Nanobody substitutions against a gamma-butyrobetaine hydroxylase-like N-terminal domain

The target is a gamma-butyrobetaine hydroxylase-like N-terminal domain-containing protein from Bacillota, and the sequence used may be just one domain of it. The binding site spans several strands and their neighbouring loops, and mixes hydrophobic side chains with charged and polar ones. The binder is a 116-residue nanobody.

Target sequence: MKKLQINIDKEATRAYRLKYEQQCSCAYCRNYNKTFKMKYPQTSKLLTELGLDTDYPLEIMPFQFDHRSNEKEYLSFYPVKGTLDEHEINLVSEELAIHIFKGSHEKNPCPNPQMEEPYILIGISGIRLPWVLDEDPE

Starting nanobody: EVQLVESGGGQVETGGSLRLSCQASGSLSGLVKVAWFRQRPGKEREFVATIEIADDYTTYGSSVKGRFTISRDNAKSTVYLQMNSLKPEDTAVYYCYAQSKTYFSWGQGTQVTVSS

Structure prediction before any mutation:
């Protein structure tokens, strides 16, 4: 992490989360919040070290429920106040593809975080989480 | 990194059909899956359909199951969404999504408008 050439403002990143009044309460969001940290502890630690709370992503996008494995697939985005020296950084953690890139109010692959530029977006793909709710995962 | 270009959107009457195309800049064989999402007016993006590249395993959102079909043509590096029996609630911007083990990409979207 120290060698990734990322300049982070942890306090501003934490303060972004505090602007939300409440977590998303839909079933797939609740399942994510119950399971992500347990299945992906190293990735969760990485996000926390950036000042993020994994329970407060900018967006969680559910994919299909995989009936073969009883897993729900997700793509998530987190905003970080800071800058990158590089154009983008790609890394793998716990088999997750993590894409770190400069955020832009004009074009993002996710909703705008209402965060003043410059900021960084972290996209995490390949998230597969067990479905632990007593509700329909579809 | 794969670039995705959607096409085939447009205006159609209720009950009609459209076929969307998502052309990838490279071979599909390097991907894990390709999916369609849509964003209806005033709503968040929602899952529509996915195809897993290794085995063609397909899945559909409940609101489109039985009416929409996802398929692919490897020679053209293209994934299709055949949309039949269209309803006004299918009006949305449709986005193509591609995922590999190391990256993901979104297209810019194509507008579908279903008039009553």
């Amino acid at each position: 992490m120290k060698k990734l050439q990322i300049n982070i403002d942890k306090e501003a990143t934490r303060a972004y989360r505090l602007k939300y009044e409440q977590q998303c309460s839909c079933a797939y969001c609740r399942n994510y919040n119950k399971t992500f940290k347990m299945k992906y502890p190293q990735t969760s630690k990485l996000l926390t070290e950036l000042g993020l709370d994994t329970d407060y992503p900018l967006e969680i996008m559910p994919f299909q429920f995989d009936h073969r494995s009883n897993e729900k697939e997700y793509l998530s985005f987190y905003p970080v106040k800071g800058t990158l020296d590089e154009h983008e950084i790609n890394l793998v953690s716990e088999e997750l593809a993590i894409h770190i890139f400069k955020g832009s109010h004009e074009k993002n692959p996710c909703p705008n975080p209402q965060m003043e530029e410059p900021y960084i977006l972290i996209g995490i793909s390949g998230i597969r989480l067990p479905w632990v709710l007593d509700e329909d995962p579809e | 990194e794969v670039q995705l270009v959607e096409s085939g959107g447009g205006q159609v009457e209720t009950g009609g059909s459209l076929r969307l195309s998502c052309q990838a800049s490279g071979s599909l064989s390097g991907l894990v899956k390709v999916a369609w999402f849509r964003q209806r007016p005033g709503k968040e993006r929602e899952f529509v359909a996915t195809i897993e590249i290794a085995d063609d395993y397909t899945t559909y959102g409940s609101s489109v199951k039985g009416r929409f079909t996802i398929s692919r043509d490897n020679a053209k590096s293209t994934v299709y969404l055949q949309m039949n029996s269209l309803k006004p609630e299918d009006t949305a911007v449709y986005y193509c999504y591609a995922q590999s083990k190391t990256y993901f990409s979104w297209g810019q979207g194509t507008q579908v408008t279903v008039s009553s």

All structures and binding effects described here are predicted by computation, and none is measured in the laboratory. Residues are numbered sequentially along each chain, not by an antibody scheme. Each variant is built on, and compared with, the best design so far, called the parent.

In the starting model, the binder's framework residues Phe37, Phe47 and Trp106 together cover target Met61, Phe63, Gln64, Leu75 and Pro109. Binder Arg45 forms a salt bridge with target Glu59, and Lys33 of CDR1 forms another with target Glu73. CDR2 faces the target loop running from Phe63 to Arg68, while CDR3 lies across the strands around target Leu75 and Phe77.

With T59R/F104K, predicted binding is greatly reduced. In the parent, CDR2 Thr59 rests against target Gln64, and CDR3 Phe104 lies on target Leu75, Phe77, His99, Gly123 and Ser125. The variant cannot be placed on the target with confidence, so its contacts are unknown. Burying a charged lysine on that largely nonpolar patch would be costly, but this pair alone cannot show which substitution is responsible.

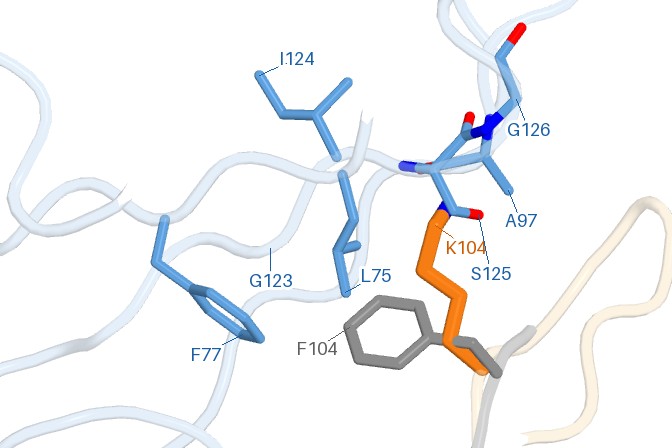
F104K, with the variant laid onto the parent's pose near target Leu75, Phe77 and Gly123, showing the old side chain in gray, the new one in orange and target residues in blue. The close-ups each come from a single predicted structure, whose polar contacts are dashed; some don't hold up in repeat predictions, and the text doesn't count them.

Y97L/T102I comes out ahead in the prediction and becomes the parent. Both positions are in CDR3. Thr102 only grazes target Asn90 and Ala97, whereas Ile102 settles against target Val92, a natural hydrophobic partner. Leu97 gives up the tyrosine's contact with target Phe63 and keeps only a light touch on Leu75. Binder Gln99 gains target Ser125, and binder Trp106 loses target Leu75. The new contact at position 102 is a plausible source of the gain, though it is not tested alone.

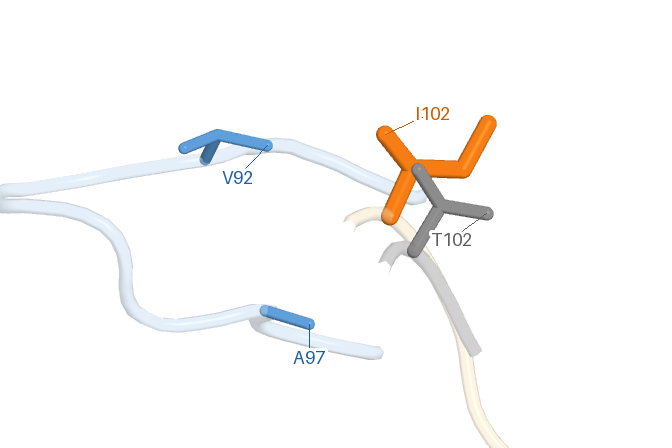
T102I beside target Val92 and Ala97.

Predicted binding is reduced by Y57R/S100N. CDR2 Tyr57 lies against target Arg68, and an arginine in its place finds no stable partner, perhaps because the two positive charges repel. In CDR3, Ser100 brushes target Ala97 but Asn100 does not. The binder's Gln99 and Ile102 also lose hold of target Ser125 and Val92. Either substitution could contribute.

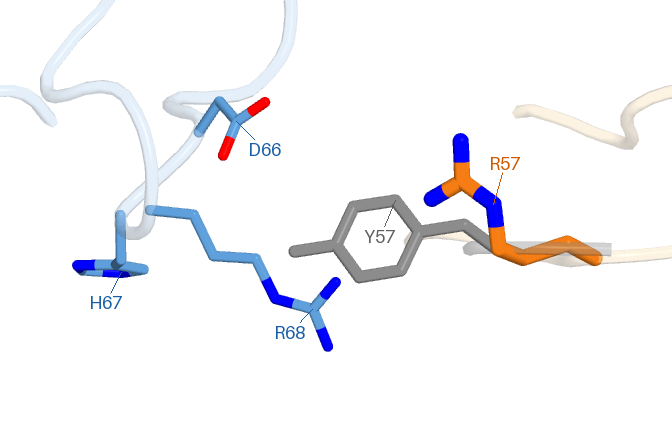
Y57R next to target Asp66, His67 and Arg68.

L97A falls far behind in the prediction. The leucine makes only light contact with target Leu75, and alanine makes no lasting contact at all. The losses spread further, as binder Arg45, Gln99 and Ile102 part from target Pro109, Ser125 and Val92 respectively. This suggests that bulk at position 97 supports the surrounding interface, beyond what the residue touches directly.

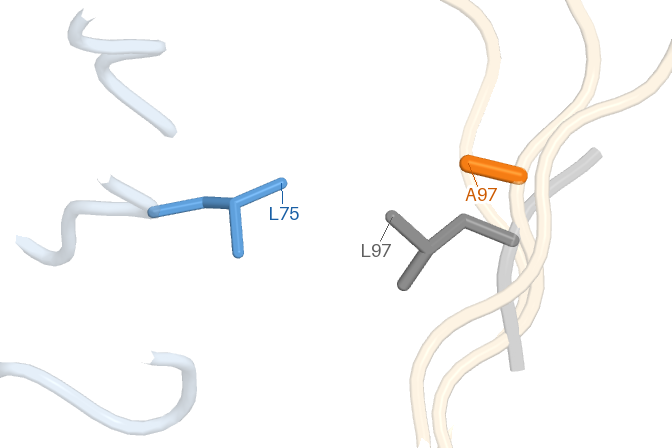
L97A near target Leu75.

For Y57D/Q99K, predicted binding drops sharply. Asp57 loses the tyrosine's contact with target Arg68 and forms no salt bridge, despite its complementary charge. Lys99 in CDR3 still lies against target Ser125, as the glutamine does. Elsewhere, binder Arg45, Phe47 and Ile102 lose target Pro109, Phe63 and Val92. The interface loosens widely, and the shares of the two substitutions cannot be separated.

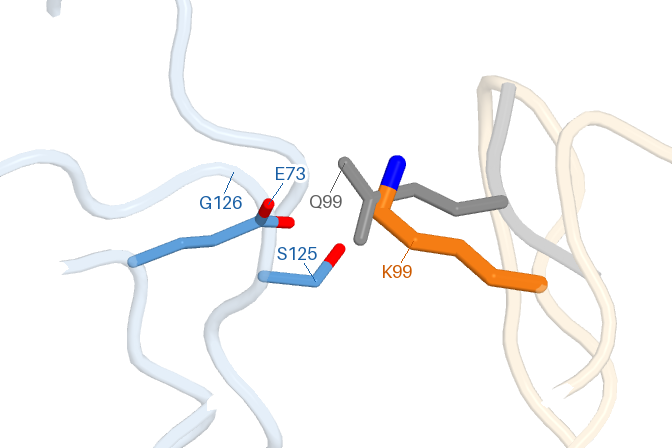
Q99K with target Glu73, Ser125 and Gly126.

Y57I leaves predicted binding reduced. Isoleucine does not maintain the contact with target Arg68, and the other contacts hold. A flat aromatic ring can lie along an arginine side chain and interact with its positive charge, which a short branched side chain cannot match. Hydrophobicity alone appears insufficient here.

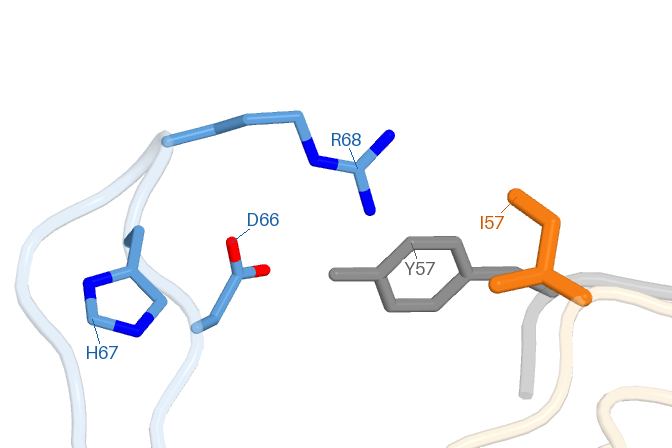
Y57I facing target Asp66, His67 and Arg68.

F104Y comes out behind the parent in the prediction. The tyrosine keeps target Leu75, Phe77, His99 and Gly123, but trades Ser125 for Pro109. Binder Arg45 loses its packing with that proline, and binder Gln99 and Ile102 lose target Ser125 and Val92. The added hydroxyl probably needs room that the patch lacks, shifting the ring and its neighbours.

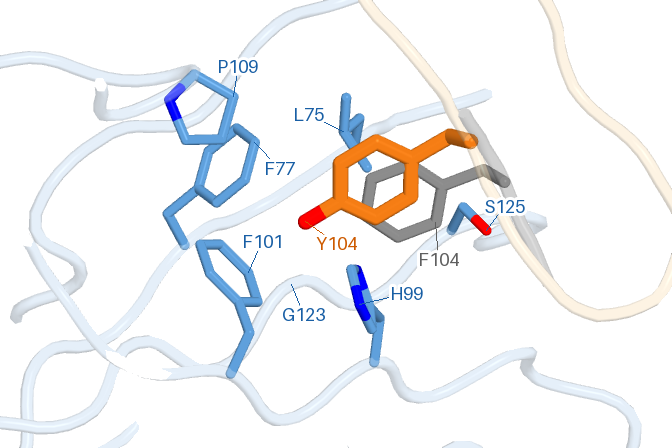
F104Y among target Leu75, Phe77, His99, Pro109 and Gly123.

With E52V/Y57E, predicted binding is reduced. CDR2 Glu52 forms a salt bridge with target Arg68, although it also sits near the like charge of target Asp66. Val52 has neither interaction, and Glu57 only skims Arg68. Any relief from repulsion seems too small to repay the loss of both the salt bridge and the ring.

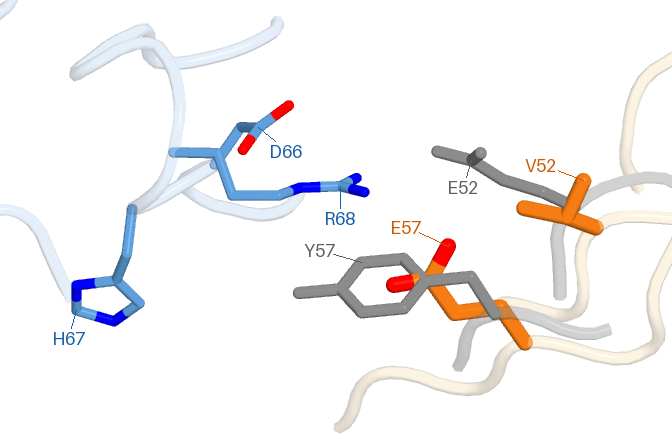
E52V/Y57E alongside target Asp66, His67 and Arg68.

K33W/Y57F leaves predicted binding about unchanged, and the parent is kept. Lys33 touches target Phe63 and pairs with Glu73, close to the positive Arg128. Trp33 instead lies on target Met61, Phe63 and Leu75, while Phe57 moves from target Arg68 to Gln64. Hydrophobic packing may offset the lost salt bridge. However, the nanobody adopts a different pose, so the result says little about either substitution in the original one.

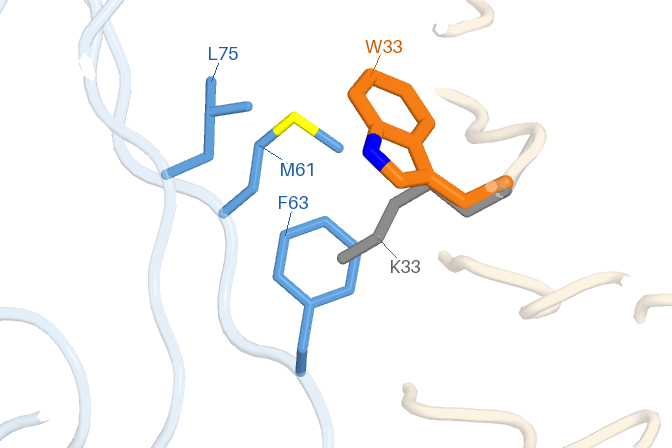
K33W with target Met61, Phe63 and Leu75, the old binder laid onto the new pose.

The prediction puts Y57L/F104W behind. Leu57 fails to hold target Arg68, as isoleucine does. Trp104 keeps target Leu75, Phe77 and Gly123 and reaches Phe101, but loses His99 and Ser125. Binder Arg45, Gln99 and Ile102 come away from target Met61, Ser125 and Val92. The larger ring may fit poorly, although losing Tyr57 could itself account for the decline.

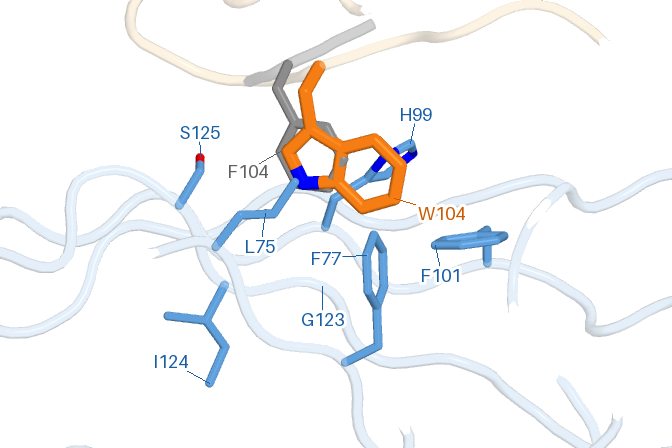
F104W among target Leu75, Phe77, Phe101 and Gly123.

L97N reduces predicted binding. Asparagine is close to leucine in size, but it puts a polar amide beside target Phe63 and Leu75 and only grazes them. Binder Gln99 and Ile102 again lose target Ser125 and Val92. Taken with the alanine result, this suggests that position 97 needs hydrophobic character as well as volume.

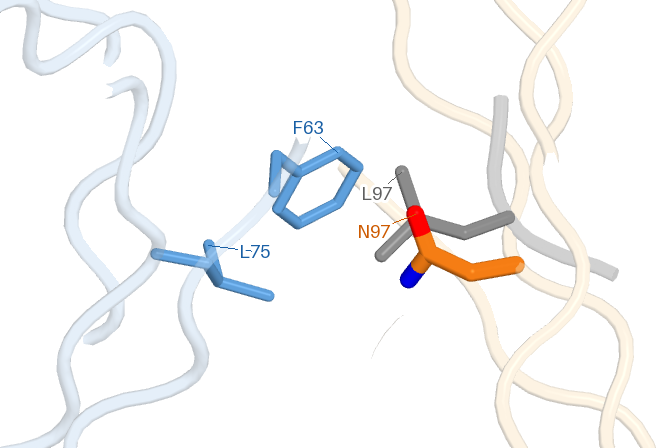
L97N near target Phe63 and Leu75.

With T59R, predicted binding is improved, and the variant becomes the parent. Where threonine simply rests on target Gln64, arginine hydrogen-bonds to that residue's backbone, lies against Asp66 and forms a salt bridge with Glu73. Binder Tyr57 also gains a hydrogen bond to target Asp66. A long, positive side chain appears to suit this acidic corner despite the nearby target Arg128. The result also points to Lys104 as the likely problem in T59R/F104K.

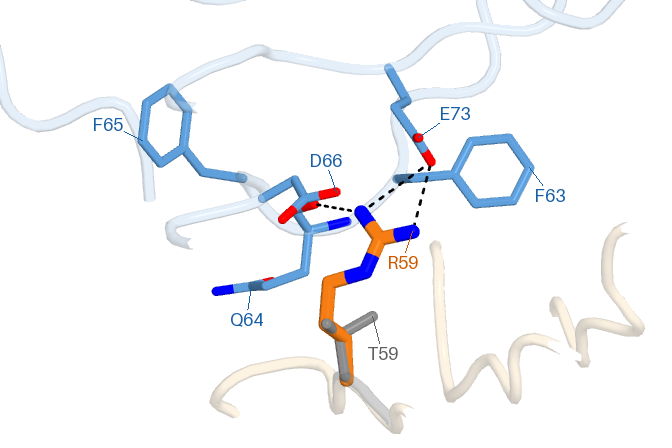
T59R with target Gln64, Asp66 and Glu73.

F104M leaves predicted binding essentially unchanged and is not carried forward at this point. Methionine keeps target Phe77, Gly123 and Ser125 and adds Ile124, but lets go of Leu75 and His99. Meanwhile binder Trp106 regains target Leu75, and CDR2 Thr50 meets target Phe63. A flexible nonpolar chain seems able to stand in for the ring, with gains and losses roughly cancelling.

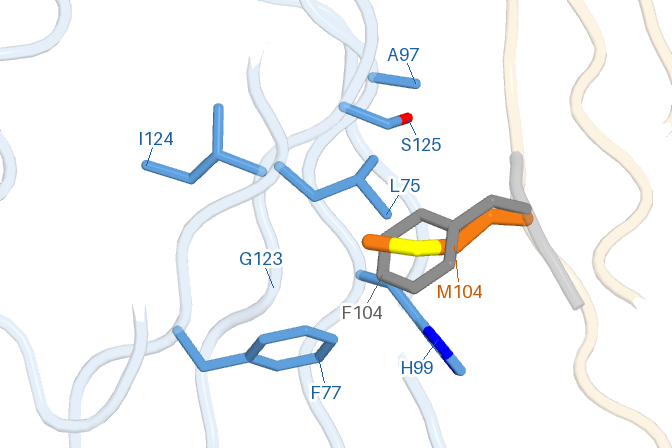
F104M among target Phe77, Gly123, Ile124 and Ser125.

L97Y/F104M comes out ahead in the prediction and is the new parent. The restored Tyr97 contacts target Leu75, as Leu97 does in the preceding parent. Met104 now covers everything the phenylalanine does, including target Leu75 and His99, and adds Ile124. Binder Thr50, Tyr57 and Trp106 gain packing against target Phe63, Asp66 and Leu75 respectively. On the other side, target Pro109 loses its backbone hydrogen bond with binder Arg45 and its contact with Trp106. Since F104M alone is neutral, Tyr97 makes the difference in this background, perhaps by helping to seat the methionine.

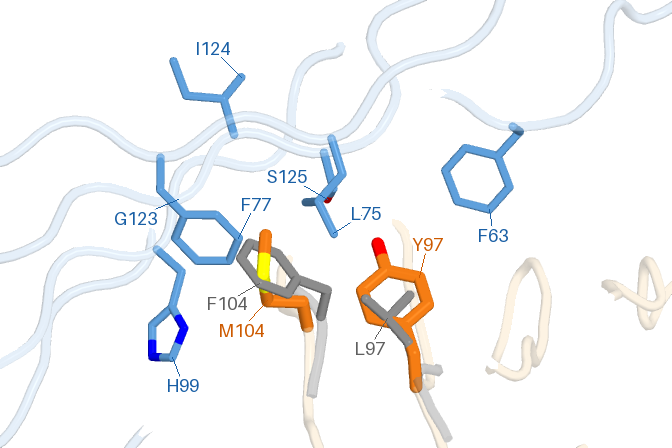
L97Y/F104M with target Leu75, Phe77, His99 and Ile124.

Predicted binding is much reduced for Y57S/I102L. Serine loses the tyrosine's hydrogen bond to target Asp66 and its packing against Asp66 and Arg68. Leu102 brushes target Asn90, Leu91, Val92 and Ala97 without settling on Val92 as isoleucine does. Binder Thr50 loses target Phe63, and although binder Tyr97 picks it up and the Pro109 contacts of Arg45 and Trp106 return, these evidently do not compensate. The cost of Leu102 by itself is unknown.

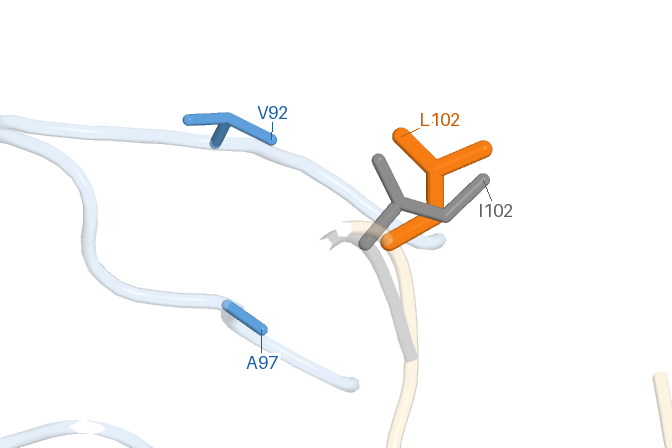
I102L beside target Val92 and Ala97.

S100Q comes out behind in the prediction. The serine's slight contact with target Ala97 disappears, and glutamine finds no replacement. Binder Tyr103 gains target Asn90, while binder Gln99 loses target Ser125. These small shifts do not clearly explain the result, though a larger side chain may disturb the shape of CDR3.

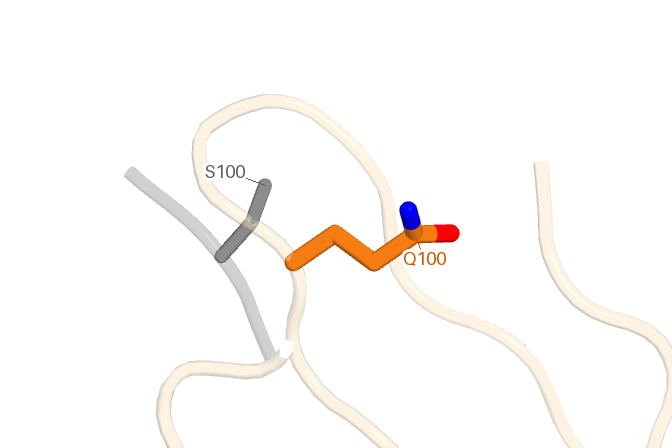
S100Q, with no target residue close enough to be drawn.

Y57I, made on the present parent, reduces predicted binding greatly. The tyrosine's hydrogen bond to target Asp66 and its packing against Asp66 and Arg68 all go. Binder Asp55 also loses its salt bridge with target Arg68, and binder Arg59 its hydrogen bond to the target Gln64 backbone, while binder Trp106 regains target Pro109. The penalty is larger than before, probably because Tyr57 now supports a wider CDR2 network.

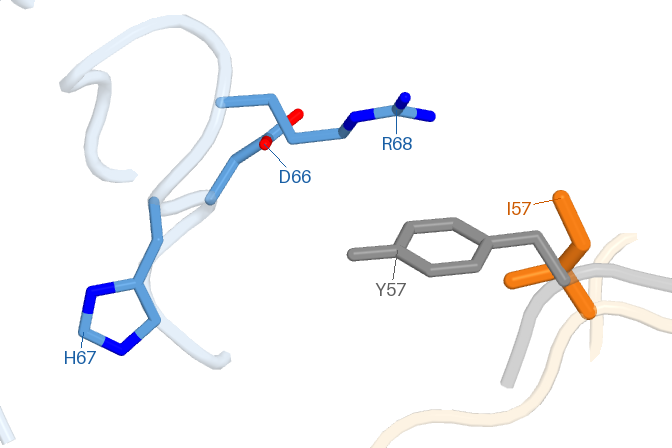
Y57I next to target Asp66, His67 and Arg68.

With Y97F/I102V, predicted binding is about unchanged, so the parent stays. Phe97 keeps target Leu75 and Val102 keeps target Val92. Binder Glu1 gains a hydrogen bond to target Asn90, and binder Met104 loses target Phe77. The hydroxyl at position 97 and the extra carbon at 102 both look dispensable, at least when removed together.

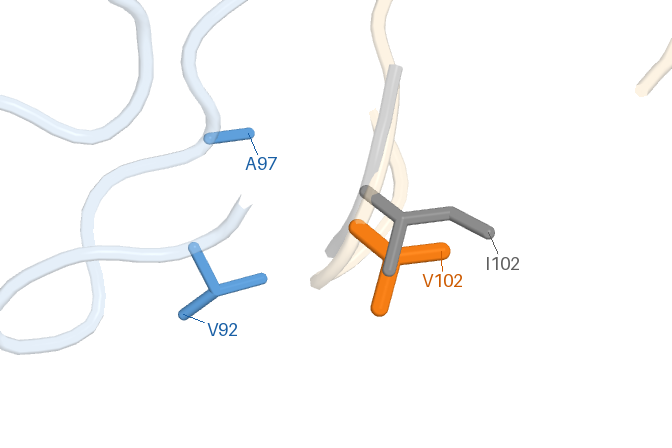
I102V beside target Val92 and Ala97.

The best design overall is the parent produced by L97Y/F104M. It differs from the start by T59R/T102I/F104M, since position 97 has returned to tyrosine. Its predicted binding is greatly improved over the starting nanobody, and its interface is modelled with confidence.

Final nanobody: EVQLVESGGGQVETGGSLRLSCQASGSLSGLVKVAWFRQRPGKEREFVATIEIADDYTRYGSSVKGRFTISRDNAKSTVYLQMNSLKPEDTAVYYCYAQSKIYMSWGQGTQVTVSS

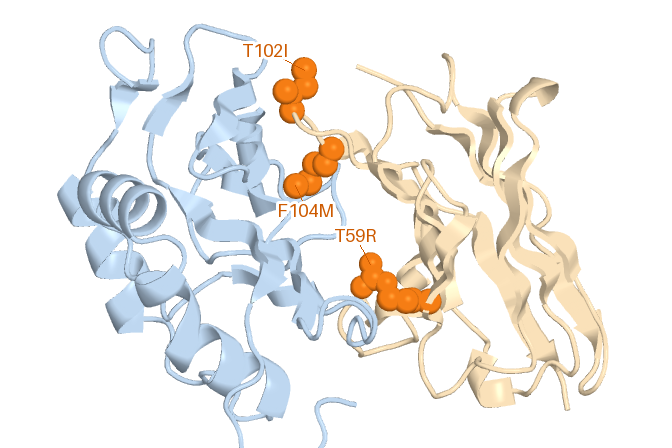
The whole final complex, with the target in pale blue, the binder in pale orange and side chains that differ from the start as orange spheres.

On the target's strands, the predictions favor well-fitted nonpolar side chains from CDR3. Binder position 104, over target Leu75, Phe77 and His99, takes methionine or phenylalanine, while variants with lysine, tyrosine or tryptophan there fall behind. Position 97 needs hydrophobic bulk beside target Leu75. An aromatic ring does best alongside Met104, leucine is workable, and alanine and asparagine are best avoided. At position 102, a beta-branched isoleucine or valine suits target Val92. Serine is preferred to the larger amides at position 100.

At the target's Gln64 to Arg68 loop, the predictions favor tyrosine at binder position 57, with its ring against target Arg68 and a hydrogen bond to Asp66. Every variant with a non-aromatic residue there comes out behind. Arginine at position 59 complements it by reaching the target's Gln64 backbone and Glu73.

Between these regions, binder Phe37, Phe47 and Trp106 cover target Met61, Phe63 and Leu75, and binder Arg45 pairs with target Glu59. These framework residues are never substituted, so their importance is inferred from contacts alone. Overall, the predictions favor keeping that hydrophobic centre covered and free of added charge, and placing positive charge where it can reach the target's acidic residues.